The starting design was a nanobody modelled against a beta/gamma crystallin 'Greek key' domain-containing protein from an Acidobacteriota bacterium.

Target sequence: MDGGRQAKLSWKKVAFLLGAAVGLGFALPAHTPTSNQLYVYEHINYGGAYIRWDGIRDISDLRSYNTGALGTPNWNDRISSFKVGSDLKVIFYEHINYKGASWTVTGPASIPSLVPNGWNDRASSLRTVPK

Starting nanobody: QVQLVESGGGLVRTGGSLRLSCAASGSDLDYKGIKWYRQAPGLQREWIATIFRDGVTVYASSVEGRFTGSRENEETVYLYLNNLEPEDTAVYYCEVQDDKTKRTYWGQGTQVTVSS

The two are predicted to dock like this:
């Protein structure tokens, strides 16, 4: 159950476009994780509300966090895309308190959709650990 | 009773930074997090971030990495506003909901003005 099909995001395309557009004031993509950061997103393709975690974290229950002002759903079963920095692994768990099936992704990685690996809207807890 | 007080607003130039604070006080307040909203002239109030008791922050997509939330202690959170632009001009409010009563409390707001 390896994340060996981790998306090869076209960061070269993004960087190439940004390089070409910098003189025209084109905005850079907002969320490039540092080596010790994890970004998780409500929607695919890094859309919607997001959480940034720095460093090593133990998140036992994603139900503890609301997704946004107009929505009342919590972050349980909400993560649809993520980016993880080069010094971290992220471990997603199906149930709260680090229980159930798990999926580990070693950074650096940018995963625009969790649908192909069957983890879309499925994580209830997570950890970041050193690589 | 619950009271929220925002501070740290002011006038800054484009590209500048500010640190807003929200101090929440009140006995027996049971809440999950402190929310930040802003309201620009003529617009509806917009949620921008929620800072939870454990320091985790959820951000609206509209802030695009320029804002950072942090918790100083049980009563006080900060919202760091970086690389400010004129469209960030607004009154910034914090808000908390008591989990027991479901009553919502708002601060008075702090004005942020970003000049060209």
């Amino acid at each position: 159950m390896d994340g060996g099909r981790q998306a090869k995001l076209s960061w070269k395309k993004v960087a190439f476009l940004l390089g070409a557009a910098v003189g025209l004031g084109f905005a850079l993509p907002a969320h490039t994780p540092t080596s010790n950061q994890l970004y998780v997103y409500e929607h695919i393709n890094y859309g919607g509300a997001y959480i940034r975690w720095d460093g090593i974290r133990d998140i036992s229950d994603l139900r503890s966090y609301n997704t946004g002002a107009l929505g009342t759903p919590n972050w349980n079963d909400r993560i649809s895309s993520f980016k993880v920095g080069s010094d971290l692994k992220v471990i997603f768990y199906e149930h709260i308190n680090y229980k159930g099936a798990s999926w580990t992704v070693t950074g650096p990685a940018s995963i625009p959709s969790l649908v192909p690996n069957g983890w879309n809207d499925r994580a209830s807890s997570l950890r970041t650990v050193p690589k | 009773q619950v009271q929220l007080v925002e501070s740290g607003g002011g006038l800054v130039r484009t590209g500048g930074s500010l640190r807003l604070s929200c101090a929440a006080s009140g006995s027996d307040l049971d809440y999950k997090g402190i929310k930040w909203y802003r309201q620009a002239p003529g617009l509806q109030r917009e949620w921008i971030a929620t800072i939870f008791r454990d320091g985790v922050t959820v951000y609206a997509s509209s802030v695009e990495g320029r804002f950072t939330g942090s918790r100083e202690n049980e009563e006080t959170v900060y919202l760091y506003l970086n690389n400010l632009e004129p469209e960030d001009t607004a009154v910034y409010y914090c808000e908390v909901q008591d989990d027991k009563t479901k009553r919502t409390y708002w601060g008075q707001g702090t004005q942020v003005t970003v000049s060209s």

Residues are numbered sequentially along each chain, not by an antibody convention. All structures and outcomes here came from computation rather than measurement.

The binder sat mainly on its CDR2. Its F52, D54 and V56 gathered around target Y65, its V58 lay against target I51 and W75, and its Y59 formed a backbone hydrogen bond with target Y50. In the framework, W47 rested on target A49 and G68, S61 met target G48, and the G65 backbone hydrogen-bonded to target H31 and Y50.

## Step 1: D54N

Binder D54 packed against target Y65 and hydrogen-bonded to it. The D54N variant, modelled with the target, seemed a far weaker binder and had no reliable pose. Asparagine keeps aspartate's shape, so the charged carboxylate itself probably mattered.

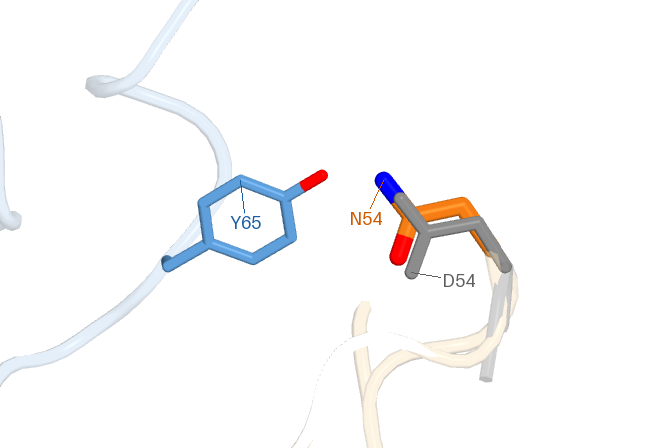
D54N overlaid on the earlier pose near target Y65, with the old side chain gray, the new one orange and target residues blue. The close-ups each come from a single predicted structure, whose polar contacts are dashed; only those that persist from model to model count as bonds in the text.

## Step 2: F52T and D54E

Binder F52 lay against target Y65 and N66, while D54 held Y65. With F52T and D54E installed, the binder was predicted to be far inferior. No dependable pose emerged. Losing the ring or lengthening the acid could each have been responsible.

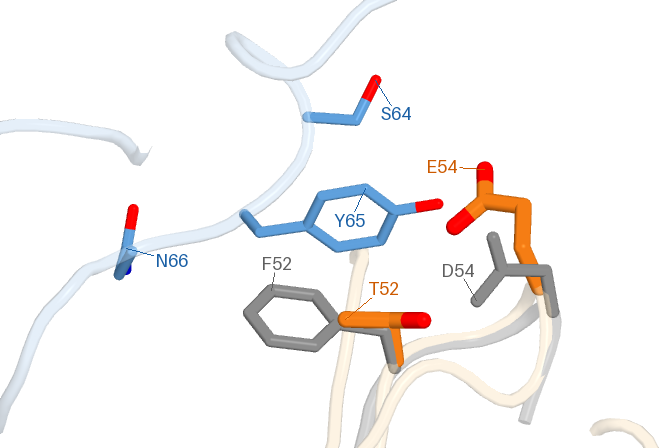
F52T and D54E overlaid on the earlier pose near target Y65 and N66.

## Step 3: Q97E and D99S

Neither Q97 nor D99, in the binder's CDR3, touched the target consistently. Computationally, the binder carrying Q97E and D99S bound better than the starting design, and both were kept. Binder E97 and K35 now packed against target L70, while S99 made no lasting contact. This extra packing may explain the gain, though neither replacement was tested alone.

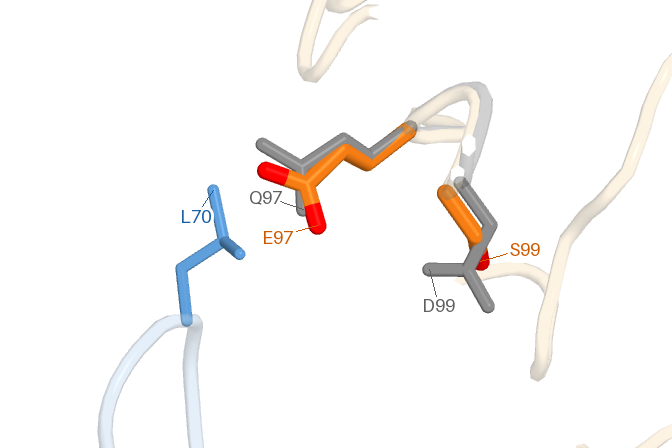
Q97E and D99S near target L70, with the old binder overlaid on the new pose.

## Step 4: K32T and F52L

Binder K32, in CDR1, hydrogen-bonded to target N66, which F52 also touched. With K32T and F52L included, the model fell far short of the best design so far. T32 only grazed N66, and L52 retained just target Y65. The binder shifted, losing its packing on target L70 and that of D54 on Y65. The smaller side chains probably loosened the hold around N66.

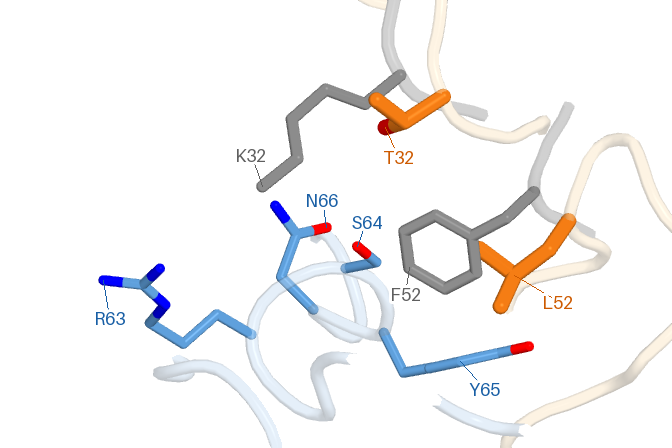
K32T and F52L beside target Y65 and N66.

## Step 5: F52L, D54Y and V58A

Binder F52 and D54 flanked target Y65, and V58 nestled against target I51, T67 and W75. On this prediction, F52L, D54Y and V58A together made binding much weaker. The pose was uncertain, and with three contacts disturbed, no single cause could be assigned.

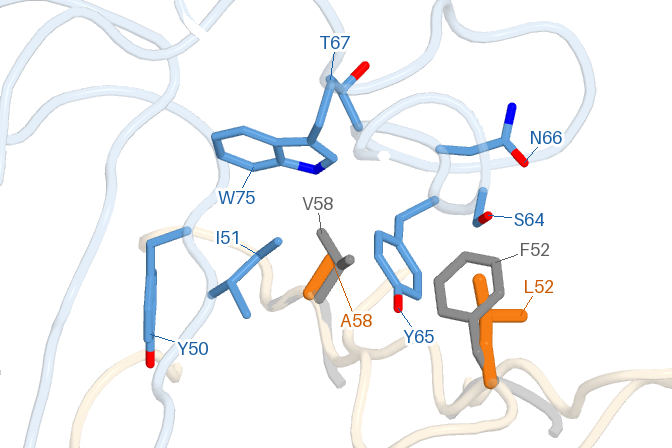
F52L and V58A overlaid on the earlier pose near target I51, Y65 and W75.

## Step 6: V56T

Binder V56 packed against target I51, W53 and Y65. The V56T variant was predicted to bind about as tightly as the best design so far, and was not kept. In a shifted pose, threonine preserved all three contacts and hydrogen-bonded to W53. That bond may only have repaid the cost of taking a hydroxyl out of water.

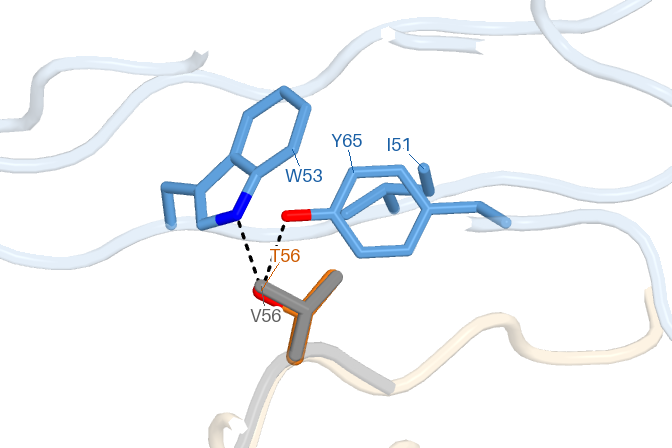
V56T among target I51, W53 and Y65.

## Step 7: K32R

Binder K32 donated a hydrogen bond to target N66. Modelled in the complex, K32R seemed no different as a binder, so lysine stayed. Arginine kept the bond and added another to the backbone of target S64. Either long, basic side chain apparently served.

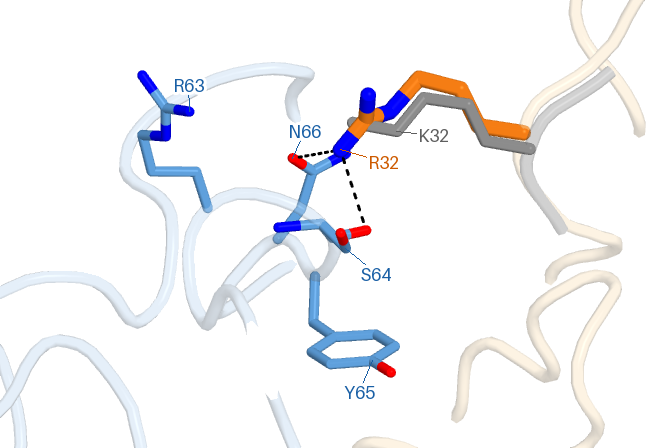
K32R beside target S64 and N66.

## Step 8: V58E

Binder V58 sat against target I51, T67 and W75. With V58E installed, predicted binding was far inferior, and no credible pose was found. Burying a charge against this largely nonpolar patch was probably too costly.

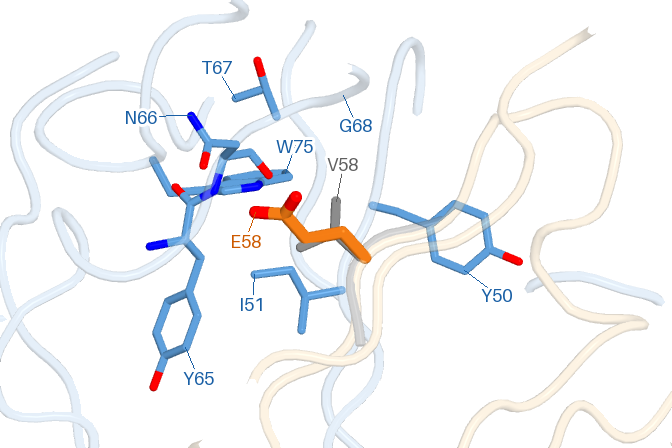
V58E overlaid on the earlier pose near target I51, T67 and W75.

## Step 9: F52Y

The ring of binder F52 contacted target Y65 and N66. Computationally, F52Y compared favorably with the best design so far and was carried forward. Tyrosine still packed against Y65 and added a hydrogen bond to the N66 backbone. This likely outweighed the loss of packing between binder K35 and target L70 as the pose shifted.

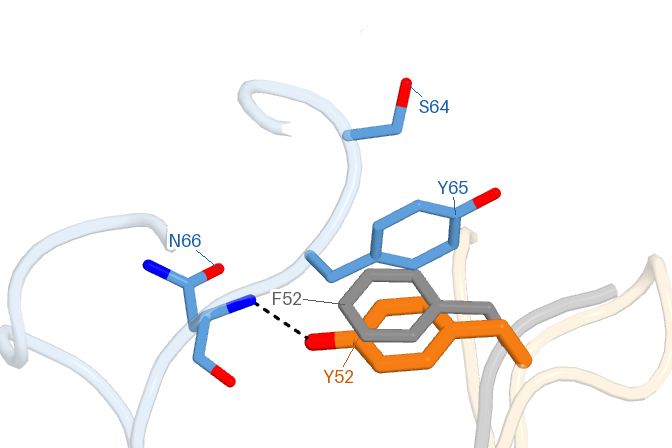
F52Y beside target Y65 and N66.

## Step 10: D98L

Binder D98, in CDR3, had no persistent contact with the target. With D98L included, predicted binding closely tracked the best design so far, which stood. The pose moved, but leucine also found no steady partner, which probably explains the tie.

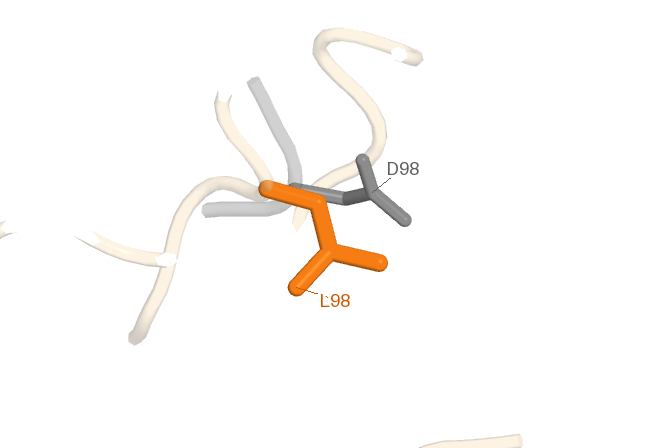
D98L, with no target residue near enough to be drawn.

## Step 11: Y52I, G55Y and Y59V

Binder Y52 engaged target Y65 and N66, G55 brushed target R57, and Y59 lay along target Y50. On this prediction, Y52I, G55Y and Y59V made binding far weaker. The model gave no trustworthy pose. Removing two rings and replacing a flexible glycine offered several plausible causes.

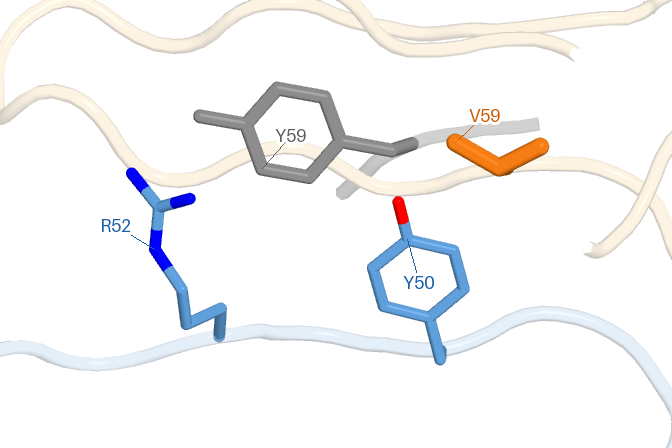
Y59V near target Y50 and R52.

## Step 12: D54F

Binder D54 still held target Y65 by packing and a hydrogen bond. The D54F variant was predicted to bind far less tightly than the best design so far, with no reliable placement. As with asparagine, the missing carboxylate was a likely cause, and a ring offered no substitute.

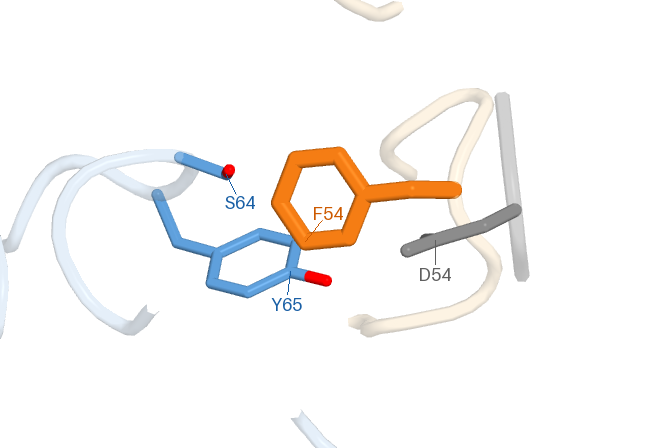
D54F overlaid on the earlier pose near target S64 and Y65.

## Step 13: D54V and E97V

Binder D54 bonded to target Y65, while E97 now only skimmed target L70. The modelled D54V and E97V variant seemed a much weaker binder and lacked a dependable pose. Earlier results cast suspicion on D54V, although E97V could have contributed.

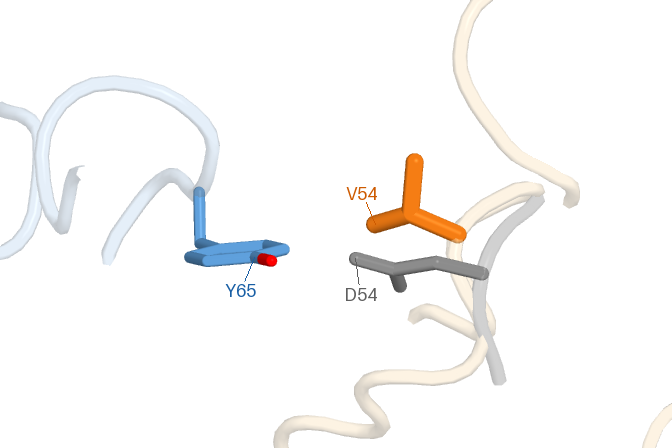
D54V overlaid on the earlier pose near target Y65.

## Step 14: G55V, T57V and V58I

Binder G55 grazed target R57, T57 grazed target Y50, I51 and R52, and V58 packed against target I51, T67 and W75. With G55V, T57V and V58I installed, the binder was predicted to be inferior. The new valines remained marginal, I58 lost T67, and binder V56 lost I51. Added bulk may have spoiled the close fit.

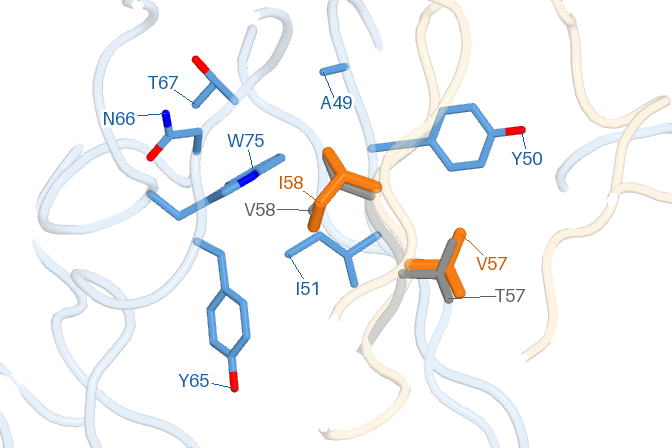
T57V and V58I near target Y50, I51, T67 and W75.

## Step 15: Y52D, D54E and Y59N

Binder Y52 and D54 gripped target Y65, and Y59 paired with target Y50. Computationally, the binder carrying Y52D, D54E and Y59N bound far worse than the best design so far. Its pose was unresolved. Small polar groups probably could not replace the two rings, and the longer acid was again not tested alone.

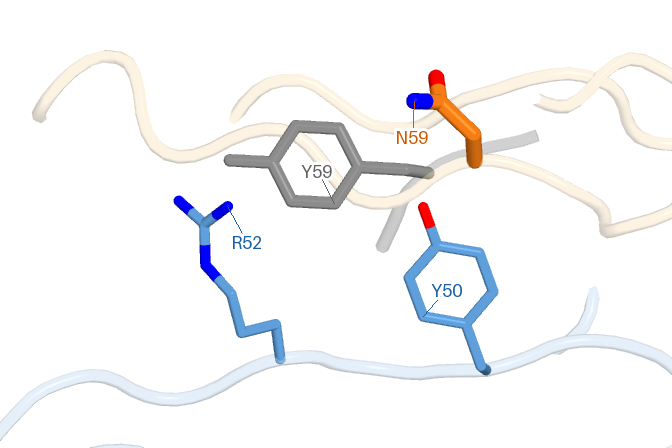
Y59N near target Y50 and R52.

## Step 16: Y52M, V58W and Y59V

Binder Y52, V58 and Y59 covered target Y65, the I51 and W75 patch, and Y50, respectively. With Y52M, V58W and Y59V included, the binder was expected to fall far behind. No convincing pose appeared, suggesting that hydrophobic character without the matching shapes was insufficient.

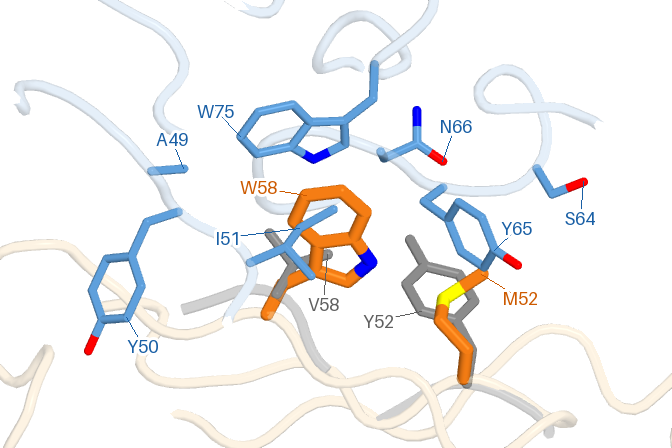
Y52M and V58W overlaid on the earlier pose near target I51, Y65 and W75.

## Step 17: Y52V

Binder Y52 packed against target Y65 and bonded to the target's N66 backbone. On this prediction, Y52V made binding far weaker. Valine still touched Y65, but the bond vanished, the pose shifted, and binder V56 left target I51. Since phenylalanine had managed without that bond, the ring's breadth was probably important.

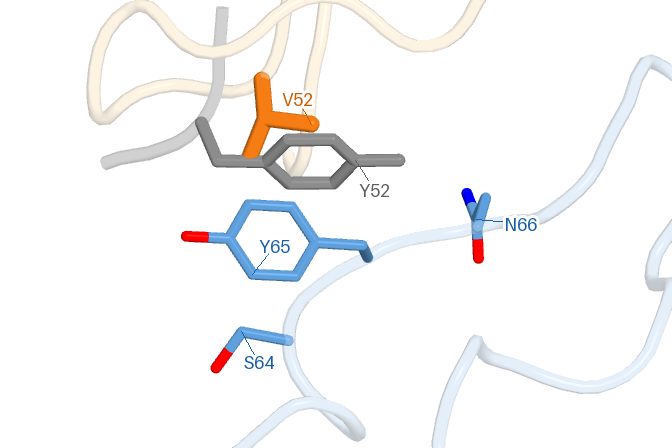
Y52V beside target Y65 and N66.

## Step 18: V56T, E95V and R103E

Binder V56 packed against target I51 and Y65, while E95 and R103 in CDR3 had no steady partners. The V56T, E95V and R103E variant was predicted to bind more tightly than the best design so far, and all three were kept.

T56 added packing on target W53 and hydrogen bonds to target W53 and R57. V95 just reached target L70, and E103 made no lasting contact. Binder K35 regained its packing on L70 and bonded to the target's G68 backbone, while binder Y37 bonded to the L70 backbone. Removing the charge at 95 may have let this loop approach, but no replacement could be credited alone, and V56T had been neutral in an earlier background.

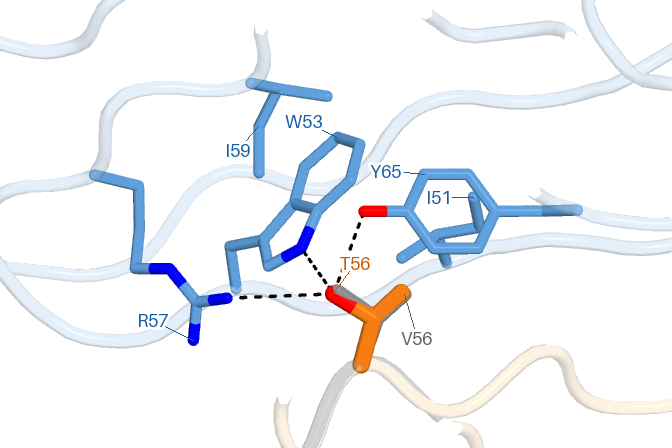
V56T among target I51, W53, R57 and Y65.

## What the predictions favor

The best design overall came from step 18 and carried F52Y, V56T, E95V, Q97E, D99S and R103E. Its interface was modelled with confidence, and its predicted binding was far better than at the start.

Final nanobody: QVQLVESGGGLVRTGGSLRLSCAASGSDLDYKGIKWYRQAPGLQREWIATIYRDGTTVYASSVEGRFTGSRENEETVYLYLNNLEPEDTAVYYCVVEDSKTKETYWGQGTQVTVSS

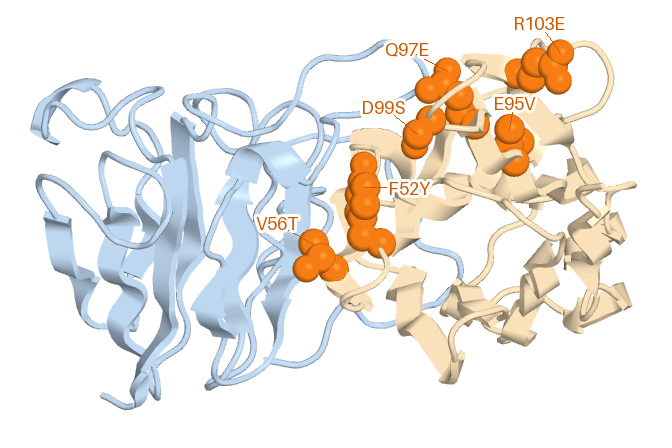
The final complex, with the target pale blue, the binder pale orange and the side chains that differ from the start as orange spheres.

The predictions favored a closely fitted CDR2. Binder position 52 called for an aromatic ring against target Y65, preferably tyrosine, which also bonded to the N66 backbone. Position 54 favored aspartate, which bonded to Y65 and, in the final model, formed a salt bridge with target R57. Position 56 accepted valine or threonine, and 58 favored compact, nonpolar valine against target I51 and W75. Binder Y59, lying along target Y50, appeared worth keeping, though it was never replaced alone.

Outside CDR2, binder position 32 accepted lysine or arginine. The target loop from G68 to L70 offered further contacts, made in the final model by binder K35, Y37, W47, E97 and T104. The predictions argued against losing the ring at binder position 52, replacing the aspartate at 54, putting a negative charge at 58, or changing several CDR2 contacts at once.